Client: My target is a BadM/Rrf2 family transcriptional regulator from Candidatus Kryptonia: MSGMVDISKSLGYAIHALIYMGIKGDKKLVRASEVARECGLSVSYMMKILQALRRAGIVDSTIGVKGGYVLARPLSKITLYDVIVAIEPARDEICYLSTAIGCRFKKNCLVRNLFGEVNEKVKISLKSVNLQAVVDSIGDKICIFFPHKI

The starting design is an 81-residue minibinder: MNLDALVEAIREEFGLDDDEAESVREAFREAIEENPGDTETALRKGHQGMLYRLSGAEPDEIDPEEEARYVARYRAIAEAQ

Folding the sequences together gives this model.
Amino acid sequence: MSGMVDISKSLGYAIHALIYMGIKGDKKLVRASEVARECGLSVSYMMKILQALRRAGIVDSTIGVKGGYVLARPLSKITLYDVIVAIEPARDEICYLSTAIGCRFKKNCLVRNLFGEVNEKVKISLKSVNLQAVVDSIGDKICIFFPHKI
Amino acid sequence: MNLDALVEAIREEFGLDDDEAESVREAFREAIEENPGDTETALRKGHQGMLYRLSGAEPDEIDPEEEARYVARYRAIAEAQ
């Protein structure tokens, strides 16, 4: 998808996985293999996504025979911003020149300041949308996206 | 076989914490002990054991071609000097 806010494959799958877990039920453990199957991914790829979400505090995990993943908080407390930062933490950086080479303007760069202001508005917008609102907006169409729901 | 290097590569690949990395080490150690002298089978069984412990995946839920690619990488790491 090409637009002003680009959605990577990993970000899209992370959102789908979290919505699936929320639909299955608050505080219910799900295996990574189950989430992978519902998202059409290999187990290995889904494990990488879920581990990134765990490191960010969005999901919790338990090891062992009855282990799995569970939402650390309800979908209403998980914003699009939270998921983006968990999956693509480098996306917070506007000007890579400040990290790659010696930018002459550094702290007083007018271009970085201008886009910094735009970036802050984008962050505010992303923080205003939680995953429960996404589920609510889908409504009855949820069965099309998750035909094997519980 | 260089089990330490293997576990560290897997830790980095999947973003594992200390407890998870130890679980991986146990899965591969068991597979090696059960398959002495057969490195290929030991690595394949270790991978299956790891995925079961970390994800709940049964062996028939693992893509055989993806598994083979992981095993090949594991062999290269485990046999490196």

Where do they meet?

Consultant: Around target M47, a helix residue contacted by binder F14, L51, L54 and S55. The end of binder helix 3 and the following loop hydrogen-bond to target R31, A32 and S33, while acidic binder residues pair with target R37, K48 and R54. All the structures and binding effects here come from computation rather than measurement.

Client: Real talk, is the binder swap S55F bad news for binding?

Consultant: Yes, predicted binding suffers. Binder S55, in helix 3, makes backbone hydrogen bonds with target A32 and S33 and rests against M47. With phenylalanine, no reliable bound arrangement emerges. The ring probably needs more room than such a close approach of backbones allows.

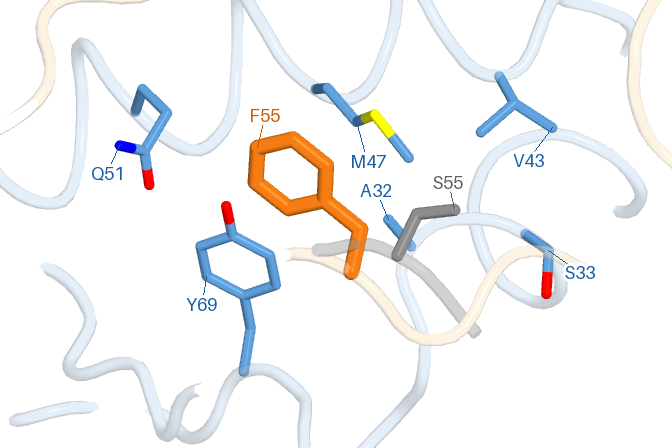
S55F beside target A32, S33 and M47, with the old side chain gray, the new one orange and target residues blue. Only one of the repeated predictions is pictured each time, with dashes for its possible hydrogen bonds; the text counts only contacts that most of the models share.

Client: Is binding diminished in the E66Q variant?

Consultant: Yes, diminished in the prediction. Binder E66, in helix 4, hydrogen-bonds to target S42, and the glutamine variant cannot be placed with confidence. The side chains are similar in size, so the negative charge may matter.

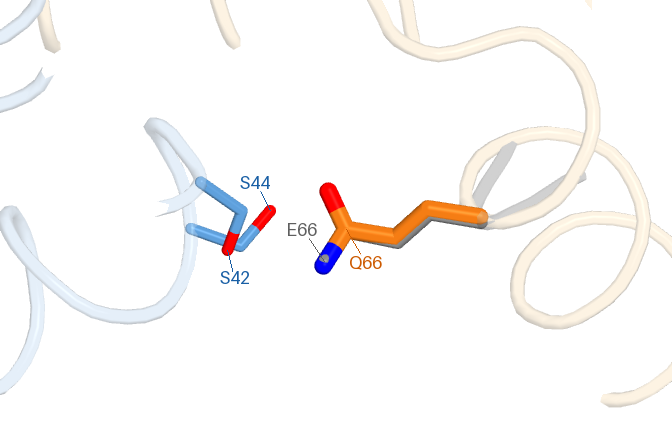
E66Q laid onto the earlier design's pose, with target S42 and S44.

Client: Does binding get worse or better with Y52L?

Consultant: Most likely neither, as modelled. Binder Y52, in helix 3, only grazes target V65, and leucine makes no lasting contact, so there seems little to lose. The starting design remains the running best.

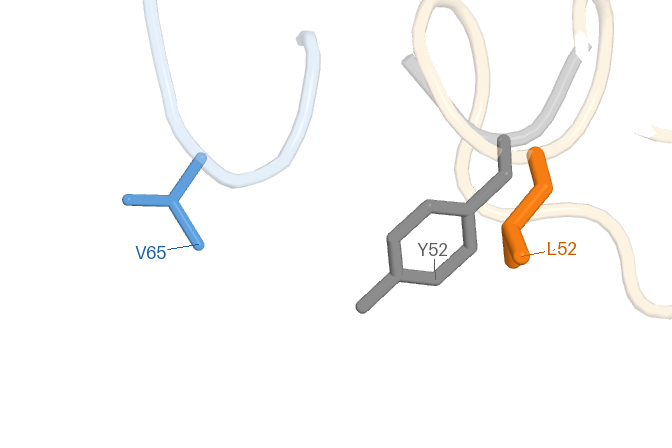
Y52L with target V65.

Client: Is the double swap D17E/E61S bad news?

Consultant: No, the prediction is neutral. At binder loop position 17, glutamate keeps aspartate's salt bridge to target R54 and adds packing against it. Serine at binder position 61 gives up a salt bridge to target R37. Both effects could be small, or they could cancel. Neither swap is kept.

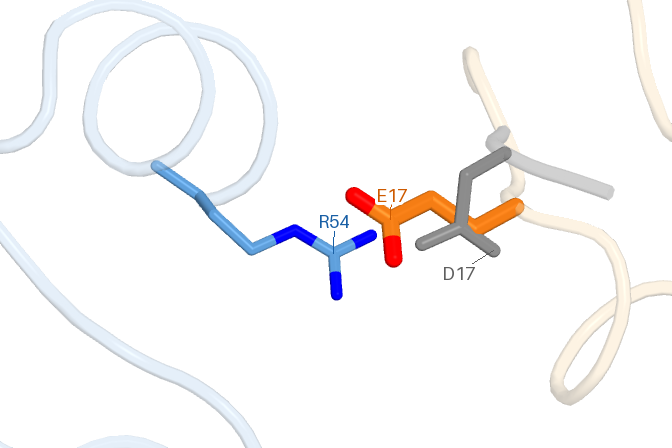
D17E with target R54.

Client: Does D19A diminish binding?

Consultant: No, computed binding is undiminished. Binder D19, in helix 2, hardly reaches target I63, and the same goes for alanine, which suggests a peripheral position.

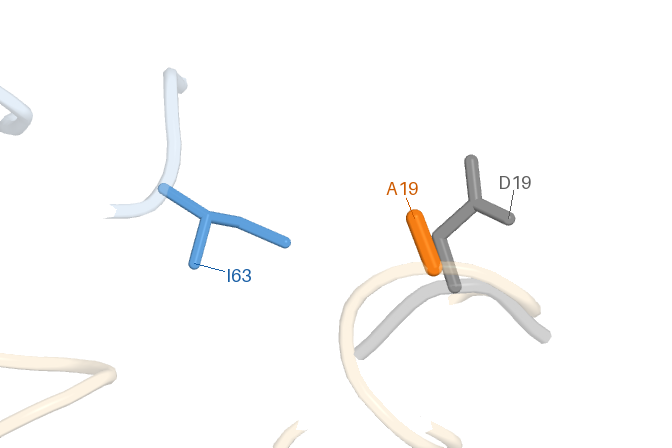
D19A with target I63.

Client: Can you tell me whether E61L makes binding worse or better?

Consultant: Neither is expected. The binder loop trades its salt bridge with target R37 for glancing contacts with S33, R37 and V43. That bridge looks dispensable, perhaps because water competes for exposed charges.

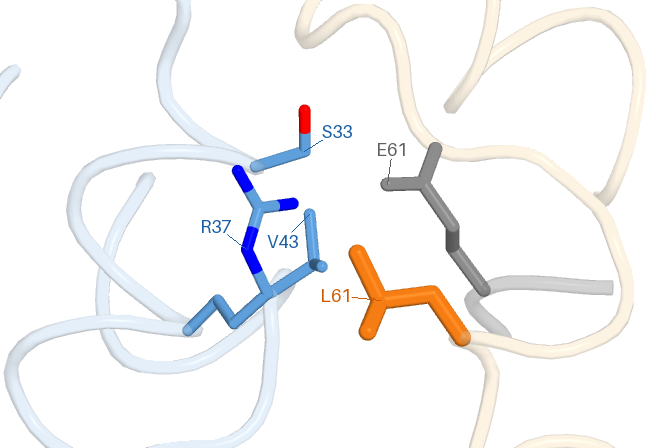
E61L with target S33, R37 and V43.

Client: Does A57M spell trouble for binding?

Consultant: Yes, modelled binding suffers. Binder A57, in the loop after helix 3, sets its methyl group against target V43. Methionine leaves the docking uncertain, plausibly because it is too long for that space.

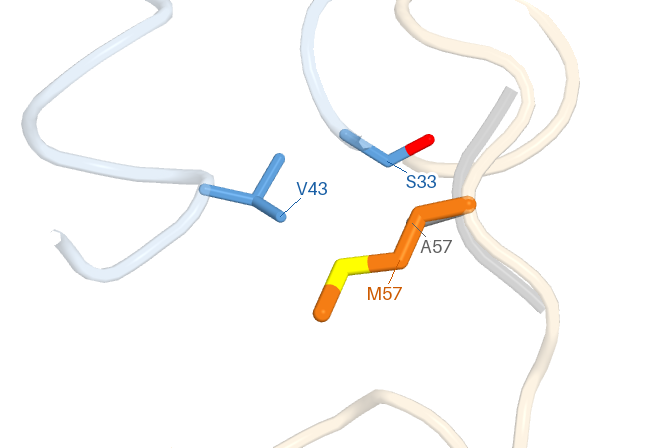
A57M with target S33 and V43.

Client: Is binding reduced in the G56E variant?

Consultant: Yes, it is predicted to fall. The backbone of binder G56 hydrogen-bonds to target R31, and glutamate yields no convincing complex. An acid near arginine sounds attractive, but this loop may depend on glycine's small size or backbone freedom.

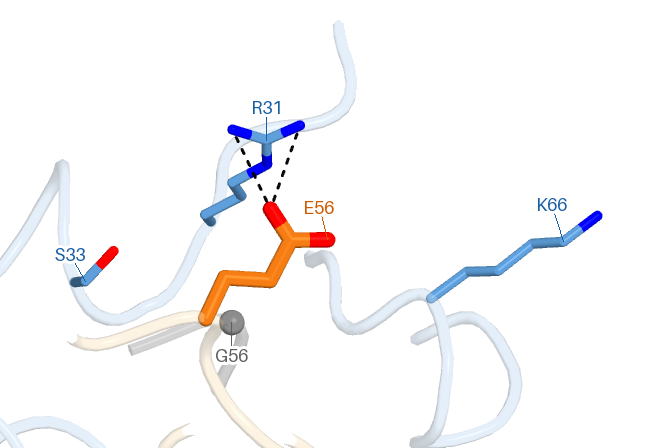
G56E with target R31, S33 and K66.

Client: Is binding worse or better with F14Q?

Consultant: Worse, by the prediction. Binder F14, in helix 1, lies against target S44, M47 and K48. With glutamine, the binder has no dependable placement, presumably because a polar amide cannot replace that broad hydrophobic face. The start is still the running best.

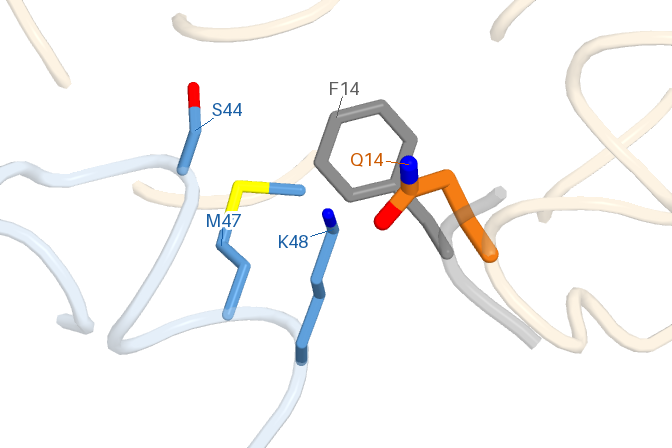
F14Q laid onto the earlier design's pose, with target S44, M47 and K48.

Client: Real talk, is S55G bad news?

Consultant: No, good news: predicted binding rises sharply. Glycine keeps the backbone hydrogen bond with target A32 but drops serine's contacts with S33 and M47. Elsewhere, binder L16 now meets target Q51, and binder L54 meets target I63. Removing the side chain may let the whole binder settle more snugly. This variant becomes the running best.

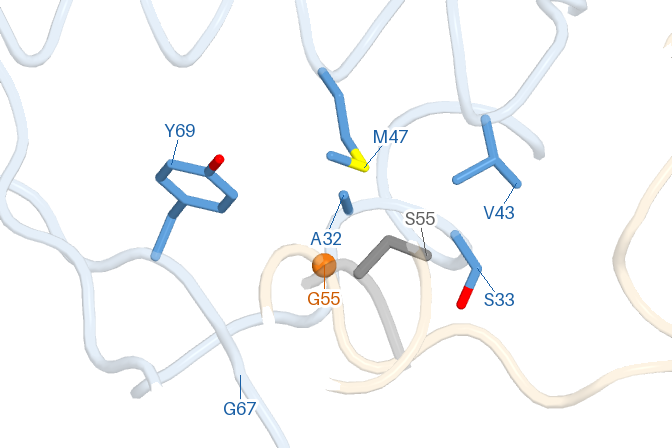
S55G with target A32, S33, M47 and Y69.

Client: With that glycine in place, is binding diminished by E61K?

Consultant: No, it is undiminished in the model. In the running best, binder E61 forms a salt bridge with target R31 and a hydrogen bond with S33, whereas lysine just brushes target S33 and V43. Binder Y52 gains contacts with target R31, and binder L54 a backbone bond to target Y69. Meanwhile, binder L54, G56 and E66 lose contacts with target I63, R31 and S42, respectively. These shifts may offset each other, and the swap is not kept.

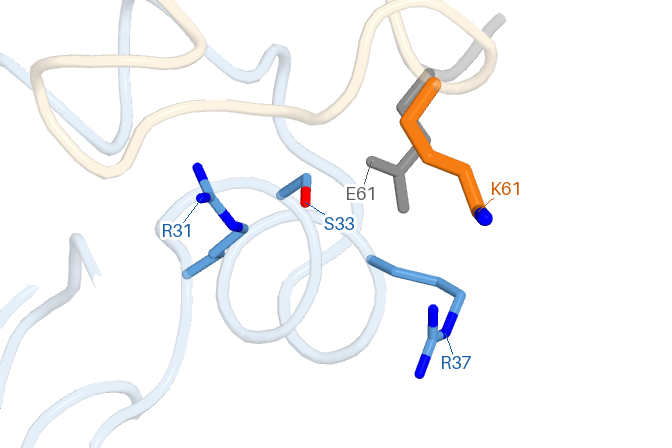
E61K with target R31, S33 and R37.

Client: Does binding get worse or better with F14I?

Consultant: Far worse, as computed. Phenylalanine's packing against target S44, M47 and K48 gives way to an unresolved complex. Isoleucine is also hydrophobic, so greasiness alone appears insufficient.

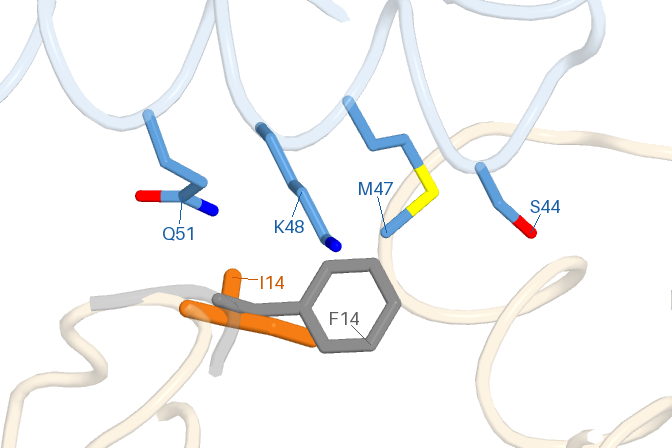
F14I with target S44, M47, K48 and Q51.

Client: And is F14V bad news?

Consultant: Yes, predicted binding suffers badly, again without a trustworthy bound structure. Valine is shorter still and branches next to the backbone, so it probably cannot span target S44, M47 and K48 as the ring does.

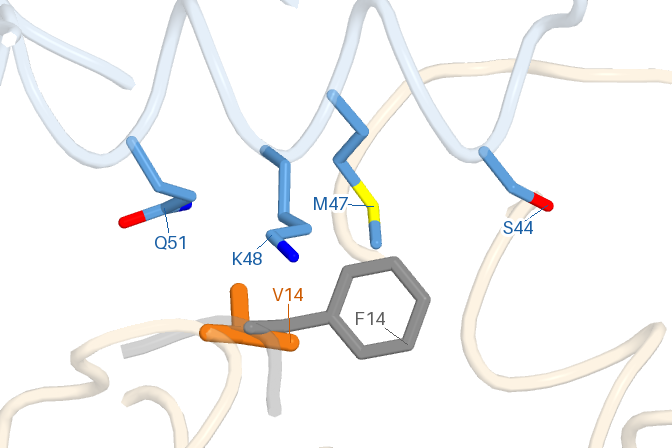
F14V with target S44, M47, K48 and Q51.

Client: Is binding diminished in the E20A variant?

Consultant: No, it is predicted to be enhanced. Binder E20, in helix 2, hydrogen-bonds to target Q51, pairs with R54 and leans on I63, while alanine only skims them. Binder L54 gains a backbone bond to target Y69, and binder Y52 loses a bond to the backbone of target V65. These contacts don't readily explain the gain, though partly burying a charge may cost more than its bonds repay. E20A joins S55G in the running best.

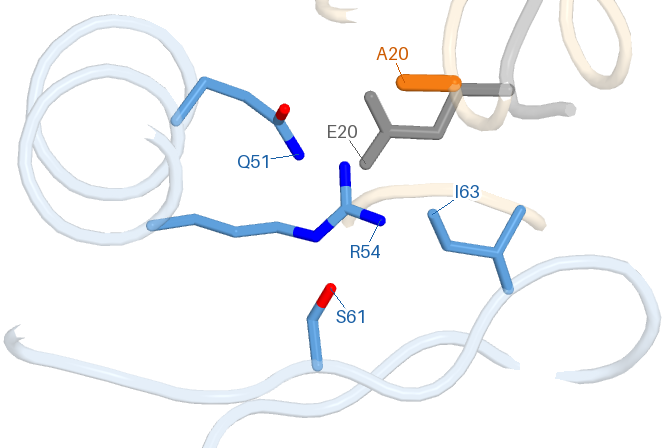
E20A with target Q51, R54 and I63.

Client: Can you tell me whether binding gets worse or better with F14W?

Consultant: Worse, most likely, going by the model. Tryptophan still covers target S44, M47 and K48, but binder L54 loses its contact with target M47. The larger ring may disturb the neighboring packing.

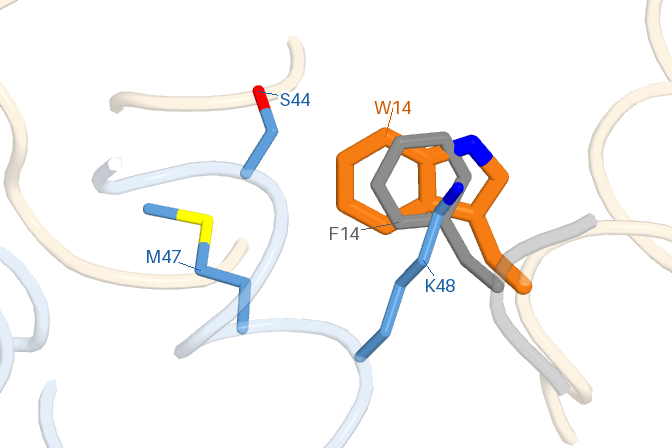
F14W with target S44, M47 and K48.

Client: Is L51M bad news for binding?

Consultant: No, the computed news is neutral. Binder L51, in helix 3, touches target M47, and methionine reaches target V43 and S44 as well. Ordering a more flexible side chain may offset the wider contact. Leucine stays.

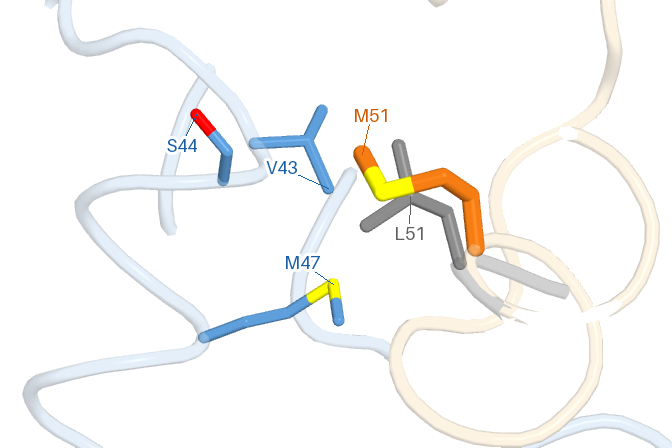
L51M with target V43, S44 and M47.

Client: Does M50V diminish binding?

Consultant: No, it is expected to hold. Binder M50, also in helix 3, sits against target M47, which valine scarcely reaches. That contact seems to be secondary, and the running best is unchanged.

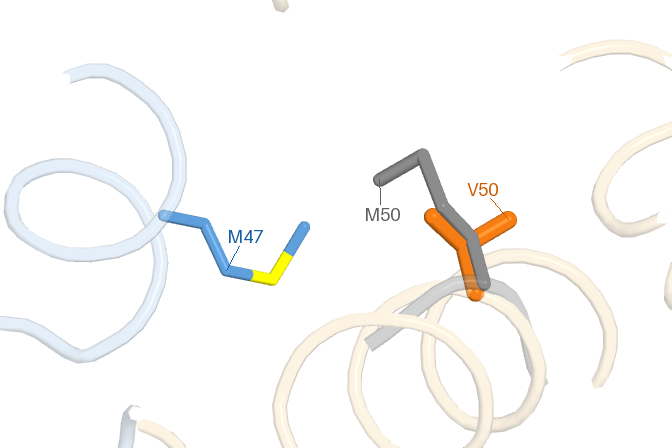
M50V with target M47.

Client: Which way does binding go with G55W, worse or better?

Consultant: Far worse, in the prediction. Binder G55 bonds backbone to backbone with target A32, and tryptophan leaves no credible docking. With glycine favored over serine and both aromatic swaps disfavored, crowding is the likely reason.

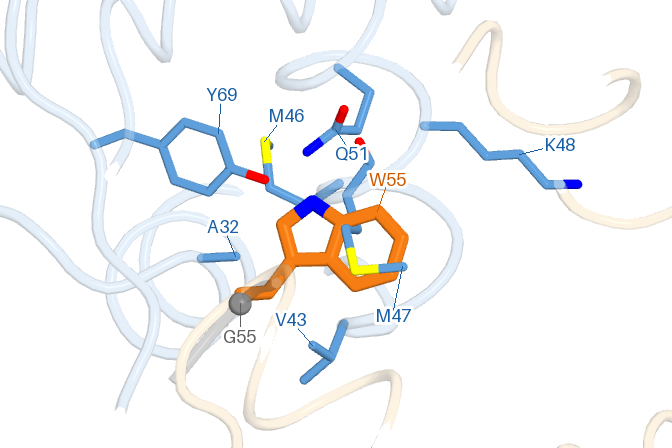
G55W laid onto the earlier design's pose, with target A32, V43, M47 and Y69.

Client: Real talk, is A20Q/L54I bad news?

Consultant: No, good news: modelled binding rises. Where alanine made only faint contact, binder Q20 hydrogen-bonds to target Q51 and R54. Binder I54 keeps leucine's packing against target M47 and its backbone bond to Y69, and binder G15 gains a backbone bond to target Q51. Glutamine may offer polar bonds without the cost of burying a charge, but the swaps come together, so neither gets sole credit. Both enter the running best.

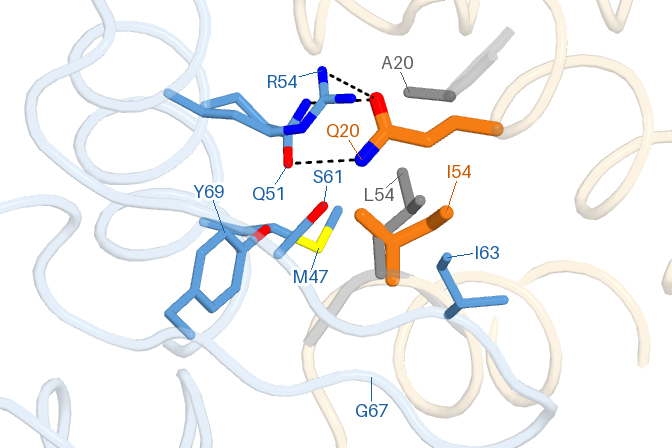
A20Q/L54I with target M47, Q51, R54 and Y69.

Client: Which design is best overall?

Consultant: The one carrying E20Q/L54I/S55G relative to the start. It has a confidently modelled interface and far better predicted binding than the starting design: MNLDALVEAIREEFGLDDDQAESVREAFREAIEENPGDTETALRKGHQGMLYRIGGAEPDEIDPEEEARYVARYRAIAEAQ

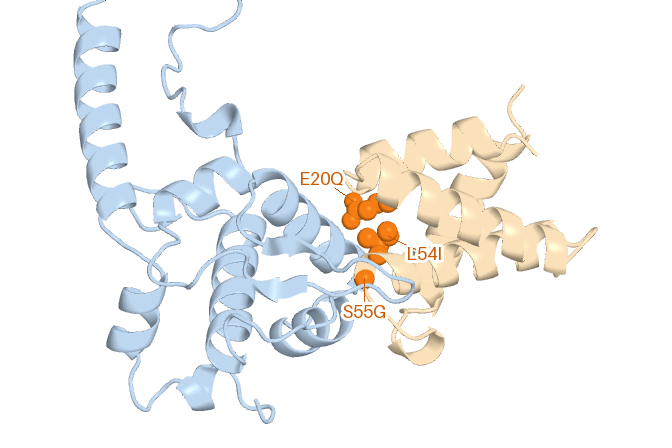
The whole final complex, with the target pale blue, the binder pale orange and the side chains that differ from the start as orange spheres.

Client: So what does this target want from a binder?

Consultant: The predictions favor a fitted hydrophobic cluster around target M47, next to a close meeting of backbones. Binder position 14 does best with phenylalanine, ahead of the polar, branched and larger aromatic replacements tried. Binder M50, L51 and I54 complete the cluster and tolerate the conservative swaps seen here.

Binder residues 52 to 56 use their backbones to bond with target G67, Y69, A32 and R31. That region favors glycine at binder positions 55 and 56, with alanine at 57 against target V43, so avoid adding bulk at those three.

Among the binder's polar positions, glutamate is preferred to glutamine at 66, near target S42. Position 20 favors an uncharged residue facing target Q51 and R54, with glutamine doing best in the company of binder I54. The charges at binder positions 19 and 61 appear optional. Avoid judging a swap by added contacts or salt bridges alone, since the largest predicted gain comes from removing a side chain.